Engineer: The target is a pyridoxamine 5'-phosphate oxidase N-terminal domain-containing protein from the Terrabacteria group.

Target sequence: MPVAKPSASALKRLHEEPNIWLATTRPDGRPHLIPLWFVWRRGRLYLCVESRSIKARNIGVEPRVSLALQDGSKPVICEGLARALTEPWPPEVTRAFHKKYDWGIDPKDEYDQLIEVKPTRWLGW

Starting binder: DDDDDEVEVRLPRFLKIARKLLAKMKKHLAKFQAIVLGGGSDKAIRKAFKKFKKYMRAYAFKMQEPLYDLREFLRELE

Predicted starting complex, target first:
Amino acid sequence: MPVAKPSASALKRLHEEPNIWLATTRPDGRPHLIPLWFVWRRGRLYLCVESRSIKARNIGVEPRVSLALQDGSKPVICEGLARALTEPWPPEVTRAFHKKYDWGIDPKDEYDQLIEVKPTRWLGW
Amino acid sequence: DDDDDEVEVRLPRFLKIARKLLAKMKKHLAKFQAIVLGGGSDKAIRKAFKKFKKYMRAYAFKMQEPLYDLREFLRELE
Repeated sequence: MPVAKPSASALKRLHEEPNIWLATTRPDGRPHLIPLWFVWRRGRLYLCVESRSIKARNIGVEPRVSLALQDGSKPVICEGLARALTEPWPPEVTRAFHKKYDWGIDPKDEYDQLIEVKPTRWLGW
Repeated sequence: DDDDDEVEVRLPRFLKIARKLLAKMKKHLAKFQAIVLGGGSDKAIRKAFKKFKKYMRAYAFKMQEPLYDLREFLRELE
């Protein structure tokens, strides 16, 4: 089935905004919600996290996630499937993090897990 | 023992992350100051300030992530 794509205004915000809220599901079913850095590239969202973090462990058990940009008056909501990427990490993703945040991501650093989110549905109005 | 080990590991990693964020903040402050002190035009100064503010916002928000992880760990000790 085709995945609904984000609007032109949503695409601009995905490129420009520094933070996105990530909702994951704990093994016992309780929700977990936190903000983090992200990059948007070629139809995917990328997150770089600590592999021992709650969000990384949650995704390892339940890959369905929801993400939202900050401004609730102009909501941009992504539902998707998250997965941990293995090394080597795609260079265009590492360059996108560097361009957006002046921050080199590297699997040897404290943020040692790159997560790719494949959008399955976009909500917004 | 397991809980104590988790706390000690998280505290050193949080400090490493916080120190890296502070170093980035210092770097971008210095870049902005160099343009001001180097006689930058009003336009160049405004552009540099906009970039400086963008990075400061991103780094301040990033500090929240290790604090959330530490708070969740400490909450589960109770």

All structures and binding changes here are computed predictions, not experimental observations.

The first design carries R10Q, at a binder arginine with no steady target contact. How should it compare with the starting binder, our reference?

Analyst: Binding is likely much impaired. No reliable bound arrangement emerges, which the starting contacts don't explain.

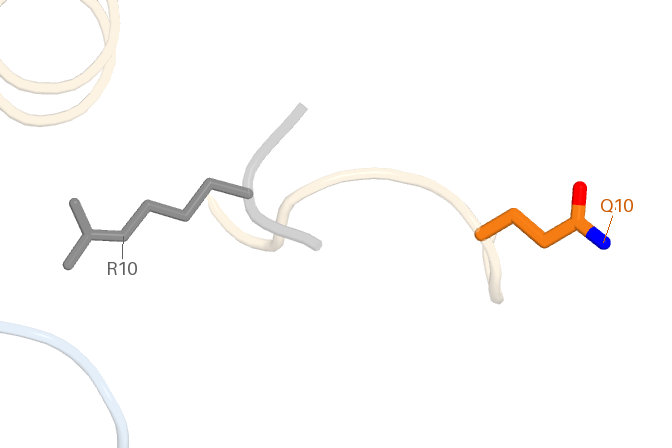
R10Q is overlaid on the reference pose, with the old side chain gray and the new orange; target residues, blue in close-ups, are too distant to appear. Dashes in these pictures mark polar contacts in a single prediction; the text goes by what most predictions agree on, which may be fewer bonds.

Engineer: Binder K20 touches target W103 and pairs with E110, while F61 and E72 touch target N19 and I54. Do K20L, F61V and E72W impair binding?

Analyst: Yes, predicted binding falls sharply, and the pose is uncertain. Losing the salt bridge may contribute.

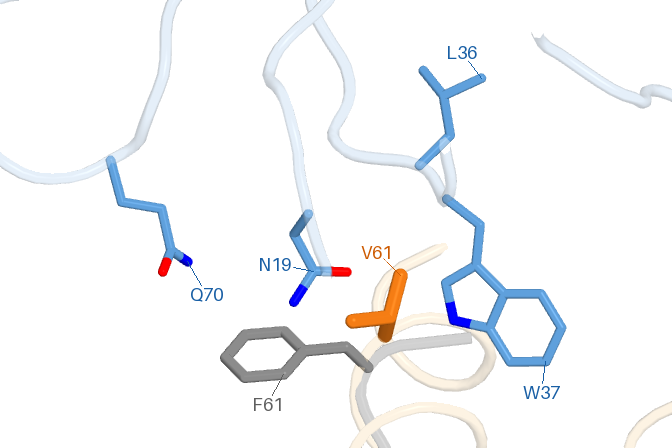
F61V is overlaid on the reference pose near target N19, L36, W37 and Q70.

Engineer: Binder K27 pairs with target D102, F61 touches target N19, and K62 lies against target W37 and Y111. Should K27Y, F61Y and K62F change binding?

Analyst: They are predicted to change it greatly for the worse. No dependable pose remains; perhaps aromatic rings cannot replace the flexible, charged lysines.

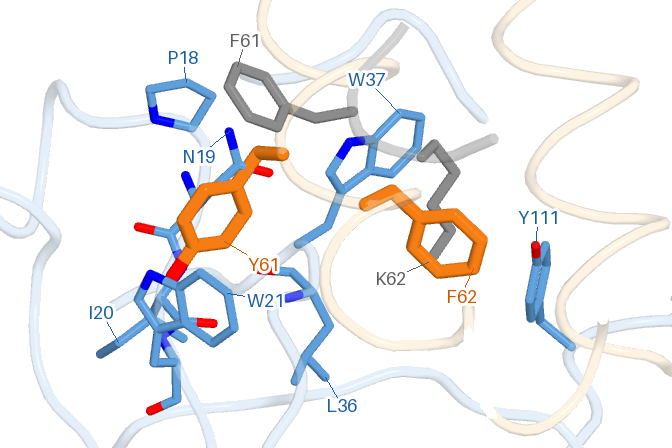
K62F and F61Y are overlaid on the reference pose near target N19, W37 and Y111.

Engineer: Binder R13 sits near target R52, L21 touches target W103, and K27 pairs with target D102. Is binding impaired by R13P, L21Q and K27R?

Analyst: Yes, severely, in the prediction. New contacts are unresolved, but proline lacks a backbone hydrogen-bond donor and could disrupt the first helix.

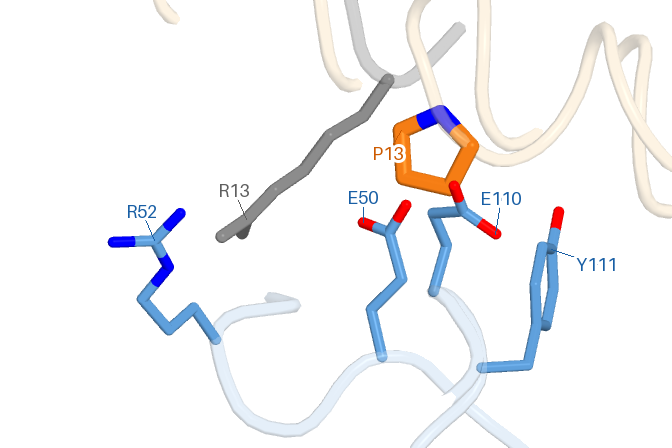
R13P is shown with target E50, R52, E110 and Y111.

Engineer: Binder K20 meets target W103 and E110, Y55 meets target Y101 and D102, and E72 meets target I54. What is expected of K20M, Y55R and E72Y?

Analyst: Likely much weaker binding than the reference, with no trustworthy placement. Removing a salt bridge and an aromatic contact together may be costly.

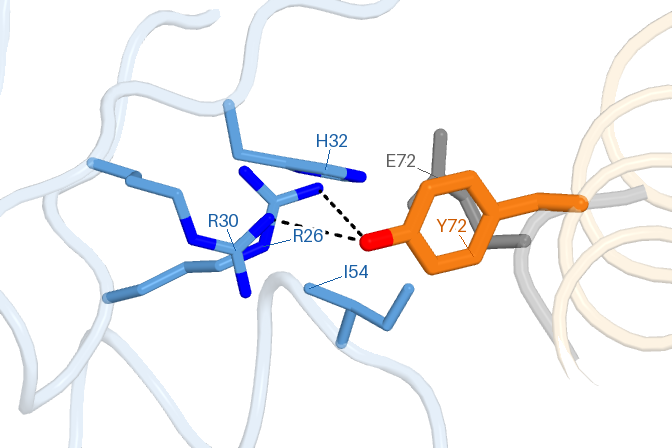
E72Y is shown with target R26, R30, H32 and I54.

Engineer: Binder K24 bonds to target D102 and touches W103, L67 has no steady partner, and Y68 touches target I34. Do K24A, L67K and Y68H impair binding?

Analyst: Yes, modelled binding is far worse, without a clear pose. One possible cause is that alanine's side chain cannot bond to target D102.

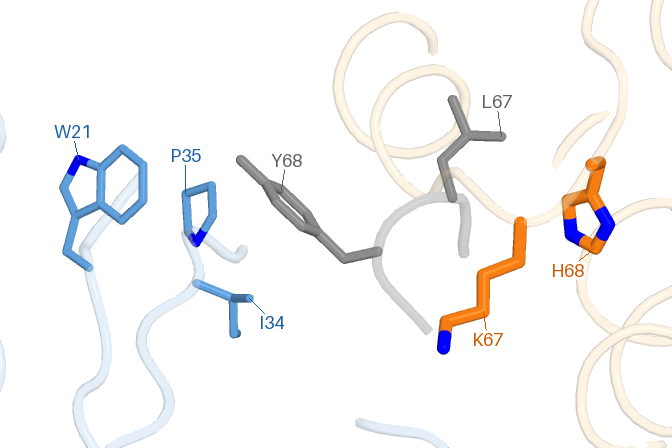
Y68H and L67K are overlaid on the reference pose near target W21, I34 and P35.

Engineer: E78, the binder's terminal residue, has no steady target contact. Should E78N leave binding intact or change it?

Analyst: Change it for the better, by prediction, so this design becomes the reference. N78 has no steady partner either, leaving the gain unexplained.

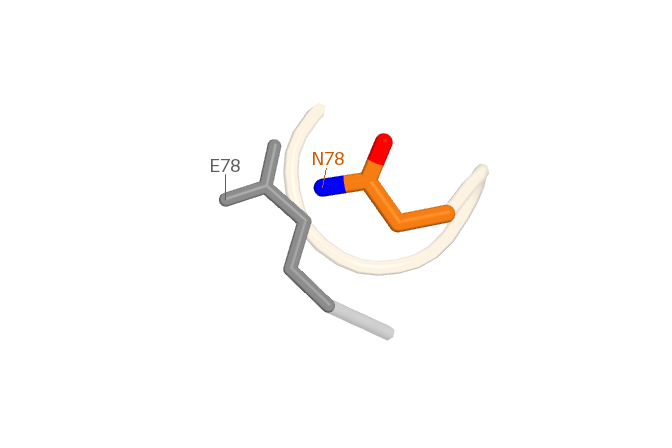
E78N is shown with the old binder overlaid on the new pose and no target residue nearby.

Engineer: Binder V9 has no steady partner, K16 touches and pairs with target E110, and L21 rests against target W37 and W103. Is binding impaired by V9D, K16R and L21A?

Analyst: Not at all; predicted binding is enhanced, and all three join the reference. D9 has no steady contact, R16 keeps the salt bridge, and A21 touches only target W103. Binder I17 and Y59 also reach W103, and F61 gains target L36. The smaller alanine may let its neighbours settle closer, though its effect isn't isolated.

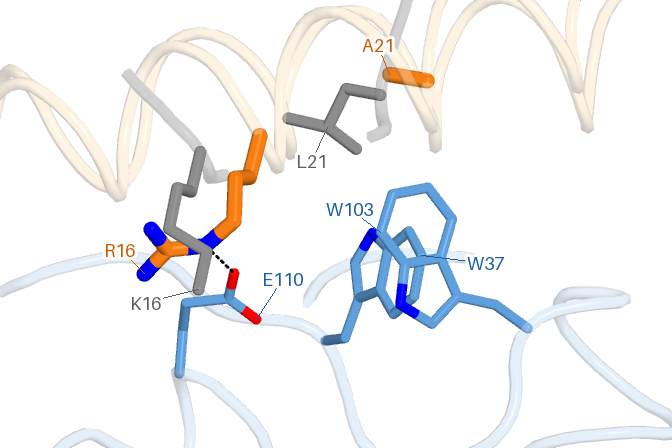
L21A and K16R are shown with target W37, W103 and E110.

Engineer: Binder K24 pairs with target D102, hydrogen-bonds to its backbone and touches W103. Binder I35 has no steady partner, and P66 grazes target Y111. What is expected of K24Q, I35V and P66I?

Analyst: Likely improved binding, making this the reference. Q24 trades the salt bridge for another hydrogen bond to target D102, retaining the backbone bond and W103 contact. V35 and I66 add no contacts, though removing proline may steady the second helix. Binder R10 and F61 gain target R52 and P18, while a few other contacts lapse. No single mutation can take the credit.

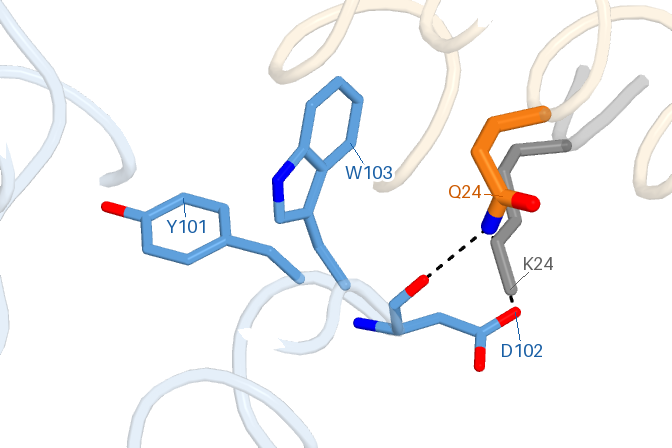
K24Q is shown with target Y101, D102 and W103.

Engineer: Binder R10 now pairs with target E50 and touches R52, and I17 meets target W103, E110 and Y111. Binder A58 touches target Y101, and its backbone bonds to target W37. Do R10Q, I17A and A58L impair binding?

Analyst: Yes, a large loss is predicted. Q10 only brushes target R52, A17 keeps only target E110, and L58 gains target P18 but loses the W37 bond. The lost interactions probably outweigh the new ones.

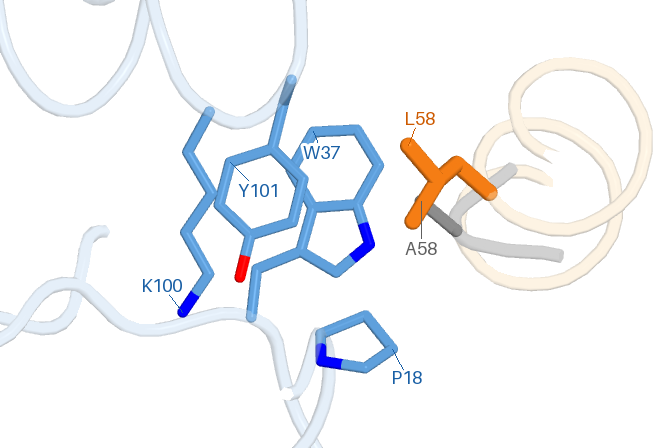
A58L is shown with target P18, W37, K100 and Y101.

Engineer: Binder Y55 lies against target Y101 and D102, A58 meets target W37 and Y101, and L70 has no steady partner. Should Y55L, A58L and L70Y change binding?

Analyst: Yes, much for the worse, as modelled. L55 and Y70 make no lasting contact, and L58 again reaches target P18 without the W37 bond. Extra bulk at 58 may displace the binder's backbone.

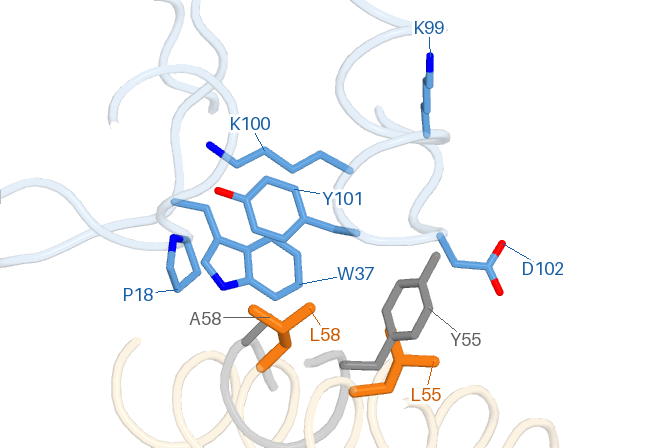
A58L and Y55L are shown with target P18, W37, Y101 and D102.

Engineer: Binder R10 meets target E50 and R52, Y55 meets target Y101 and D102, and F73 has no steady partner. Is binding impaired by R10Q, Y55L and F73Y?

Analyst: Yes, it is expected to suffer greatly. Q10 only skims its partners, L55 keeps just target Y101, and Y73 adds nothing. Binder E6 also loses its pairing with target R52, so lost salt bridges plausibly contribute.

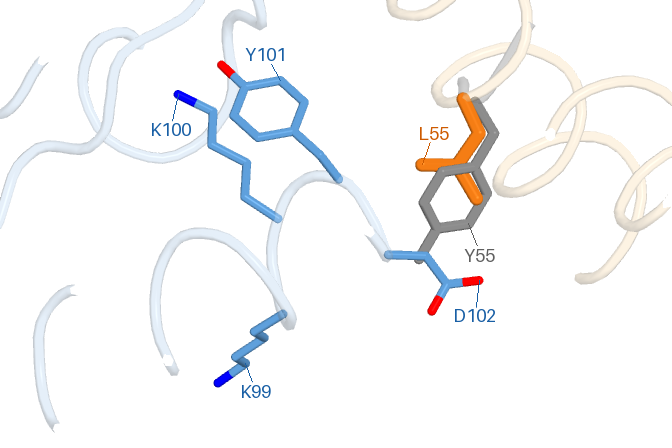
Y55L is shown with target K99, K100, Y101 and D102.

Engineer: Binder R13 touches target E110 and sits near the like-charged target R52. What is expected of R13E?

Analyst: Likely impaired binding relative to the reference. E13 keeps the E110 contact and pairs with target R52, but approaches the negative target E50, while binder D9 loses its own bridge to R52. The reversal seems to exchange one repulsion for another.

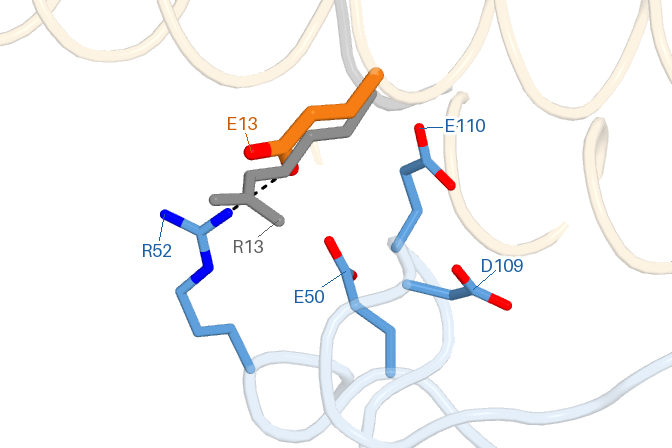
R13E is shown with target E50, R52, D109 and E110.

Engineer: Binder E65 touches target L36 and bonds to W37's backbone, D69 pairs with target K55, and E72 touches target I54. Do E65L, D69N and E72K impair binding?

Analyst: Yes, computed binding drops steeply, with no credible pose. Removing three acids and adding a lysine probably suits the positive surface around target K55 poorly.

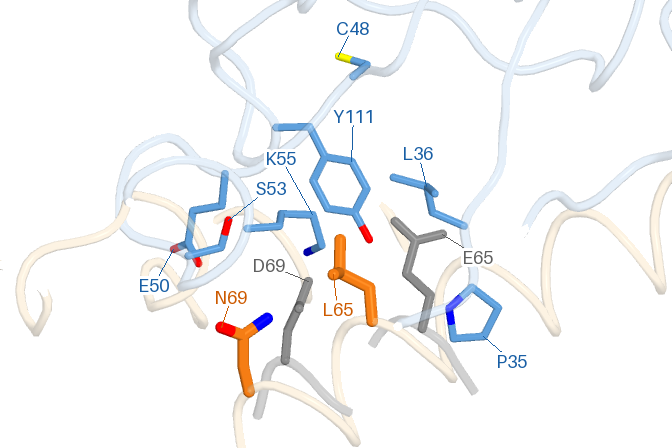
E65L and D69N are overlaid on the reference pose near target L36, E50, K55 and Y111.

Engineer: With binder R10 pairing with target E50 and touching R52, should R10Q alone leave this reference's binding intact?

Analyst: No, it is predicted to become far worse. Q10 merely grazes both, and binder E6 loses target R52. Arginine's charge and reach appear important, although the same mutation also hurts the starting binder, where these contacts aren't evident.

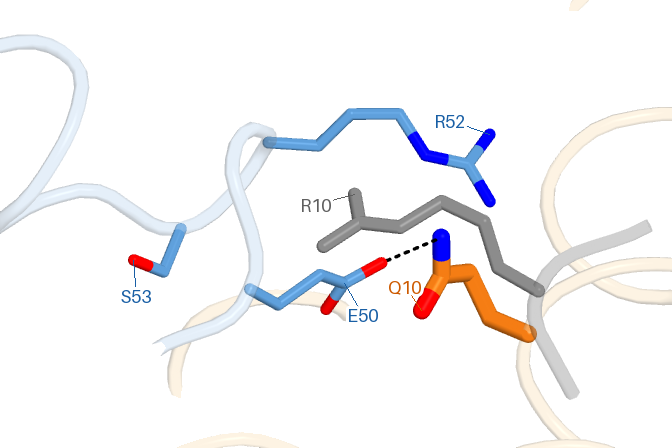
R10Q is shown with target E50, R52 and S53.

Engineer: Binder F14 grazes target E50, Q24 bonds to target D102 and touches W103, and binder R57 touches target P18. Is binding impaired by F14R, Q24K and R57Y?

Analyst: Yes, heavily, by prediction, and the placement is unresolved. Earlier references accommodate K24, which casts suspicion on the other two mutations or the combination.

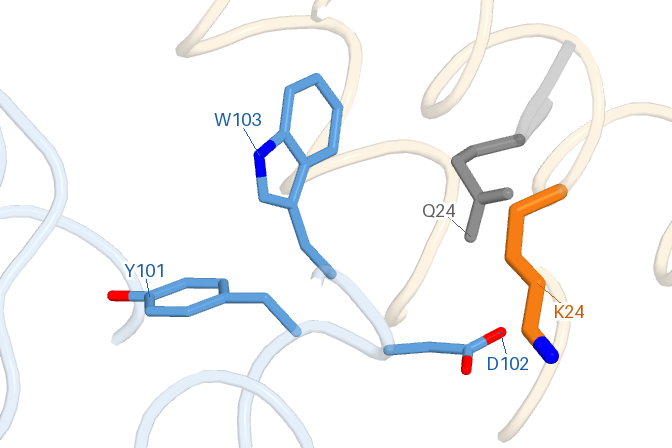
Q24K is overlaid on the reference pose near target Y101, D102 and W103.

Engineer: Binder K20 touches target W103, D69 pairs with target K55, and E72 touches target I54. What is expected of K20L, D69G and E72D?

Analyst: Likely far weaker binding, with no reliable contacts to read. Glycine cannot form the salt bridge and may loosen the helix.

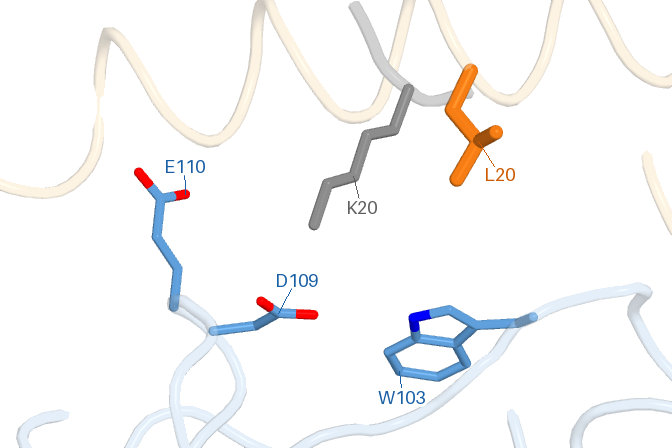
K20L is shown with target W103, D109 and E110.

Engineer: Binder Y59 touches target W37 and bonds to Y101's backbone, F61 meets target P18, N19 and Q70, and I66 grazes target Y111. Do Y59F, F61L and I66L impair binding?

Analyst: Yes, predicted binding is much poorer. F59 gains target W103 but lacks the bonding hydroxyl, L61 loses target Q70, and L66 stays marginal. Binder K62 also loses its hydrogen bond to target Y111. Even conservative mutations may be costly when such bonds disappear.

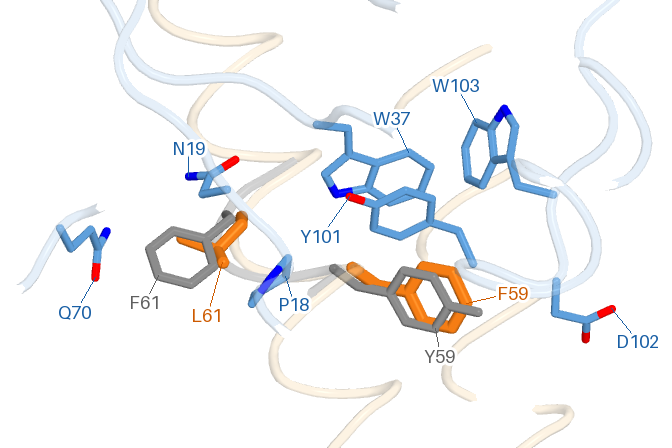
F61L and Y59F are shown with target P18, N19, W37, Q70, Y101 and W103.

Engineer: Binder R10 meets target E50 and R52, I17 meets target W103, E110 and Y111, and binder R57 touches target P18. Should R10Q, I17A and R57G change binding?

Analyst: Yes, they are expected to worsen it greatly. Q10 loses the salt bridge, A17 loses target W103, and G57 loses target P18. R10Q could suffice, so the others' costs are unclear.

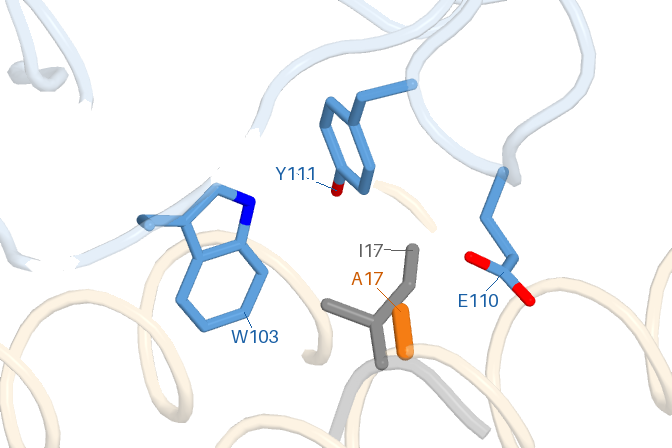
I17A is shown with target W103, E110 and Y111.

Engineer: Which design is best overall?

Analyst: The one carrying V9D, K16R, L21A, K24Q, I35V, P66I and E78N. It is predicted to bind far better than the start, with a confidently modelled interface.

Final sequence: DDDDDEVEDRLPRFLRIARKALAQMKKHLAKFQAVVLGGGSDKAIRKAFKKFKKYMRAYAFKMQEILYDLREFLRELN

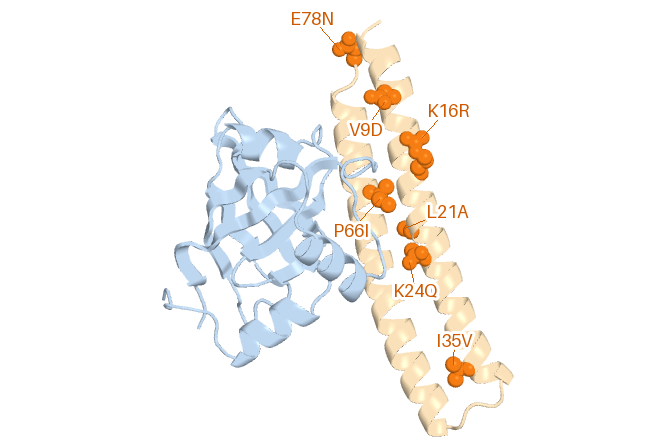
The final complex shows the target in pale blue and the binder in pale orange, with mutated side chains as orange spheres.

Engineer: What does this target want from a binder?

Analyst: On the binder's first helix, the predictions favor arginine at 10 for target E50, with acids at 6 and 9 for target R52. Binder I17, K20 and a small A21 surround target W103, R16 pairs with target E110, and polar Q24, K27 and H28 engage target D102.

On the second helix, they favor aromatic Y55 and small A58 against target Y101, Y59's hydroxyl for that residue's backbone, and F61 beside target P18, N19 and Q70. Binder K62 lies among the target's aromatic rings, while acidic E65 and D69 meet the target's W37 backbone and K55.

The clearest mutations to avoid are R10Q and R13E, each unfavorable alone. Less certainly, because those mutations come in groups, the predictions disfavor bulk at 58, losing the tyrosines at 55 and 59, stripping the second helix's acids, and putting proline or glycine into either helix.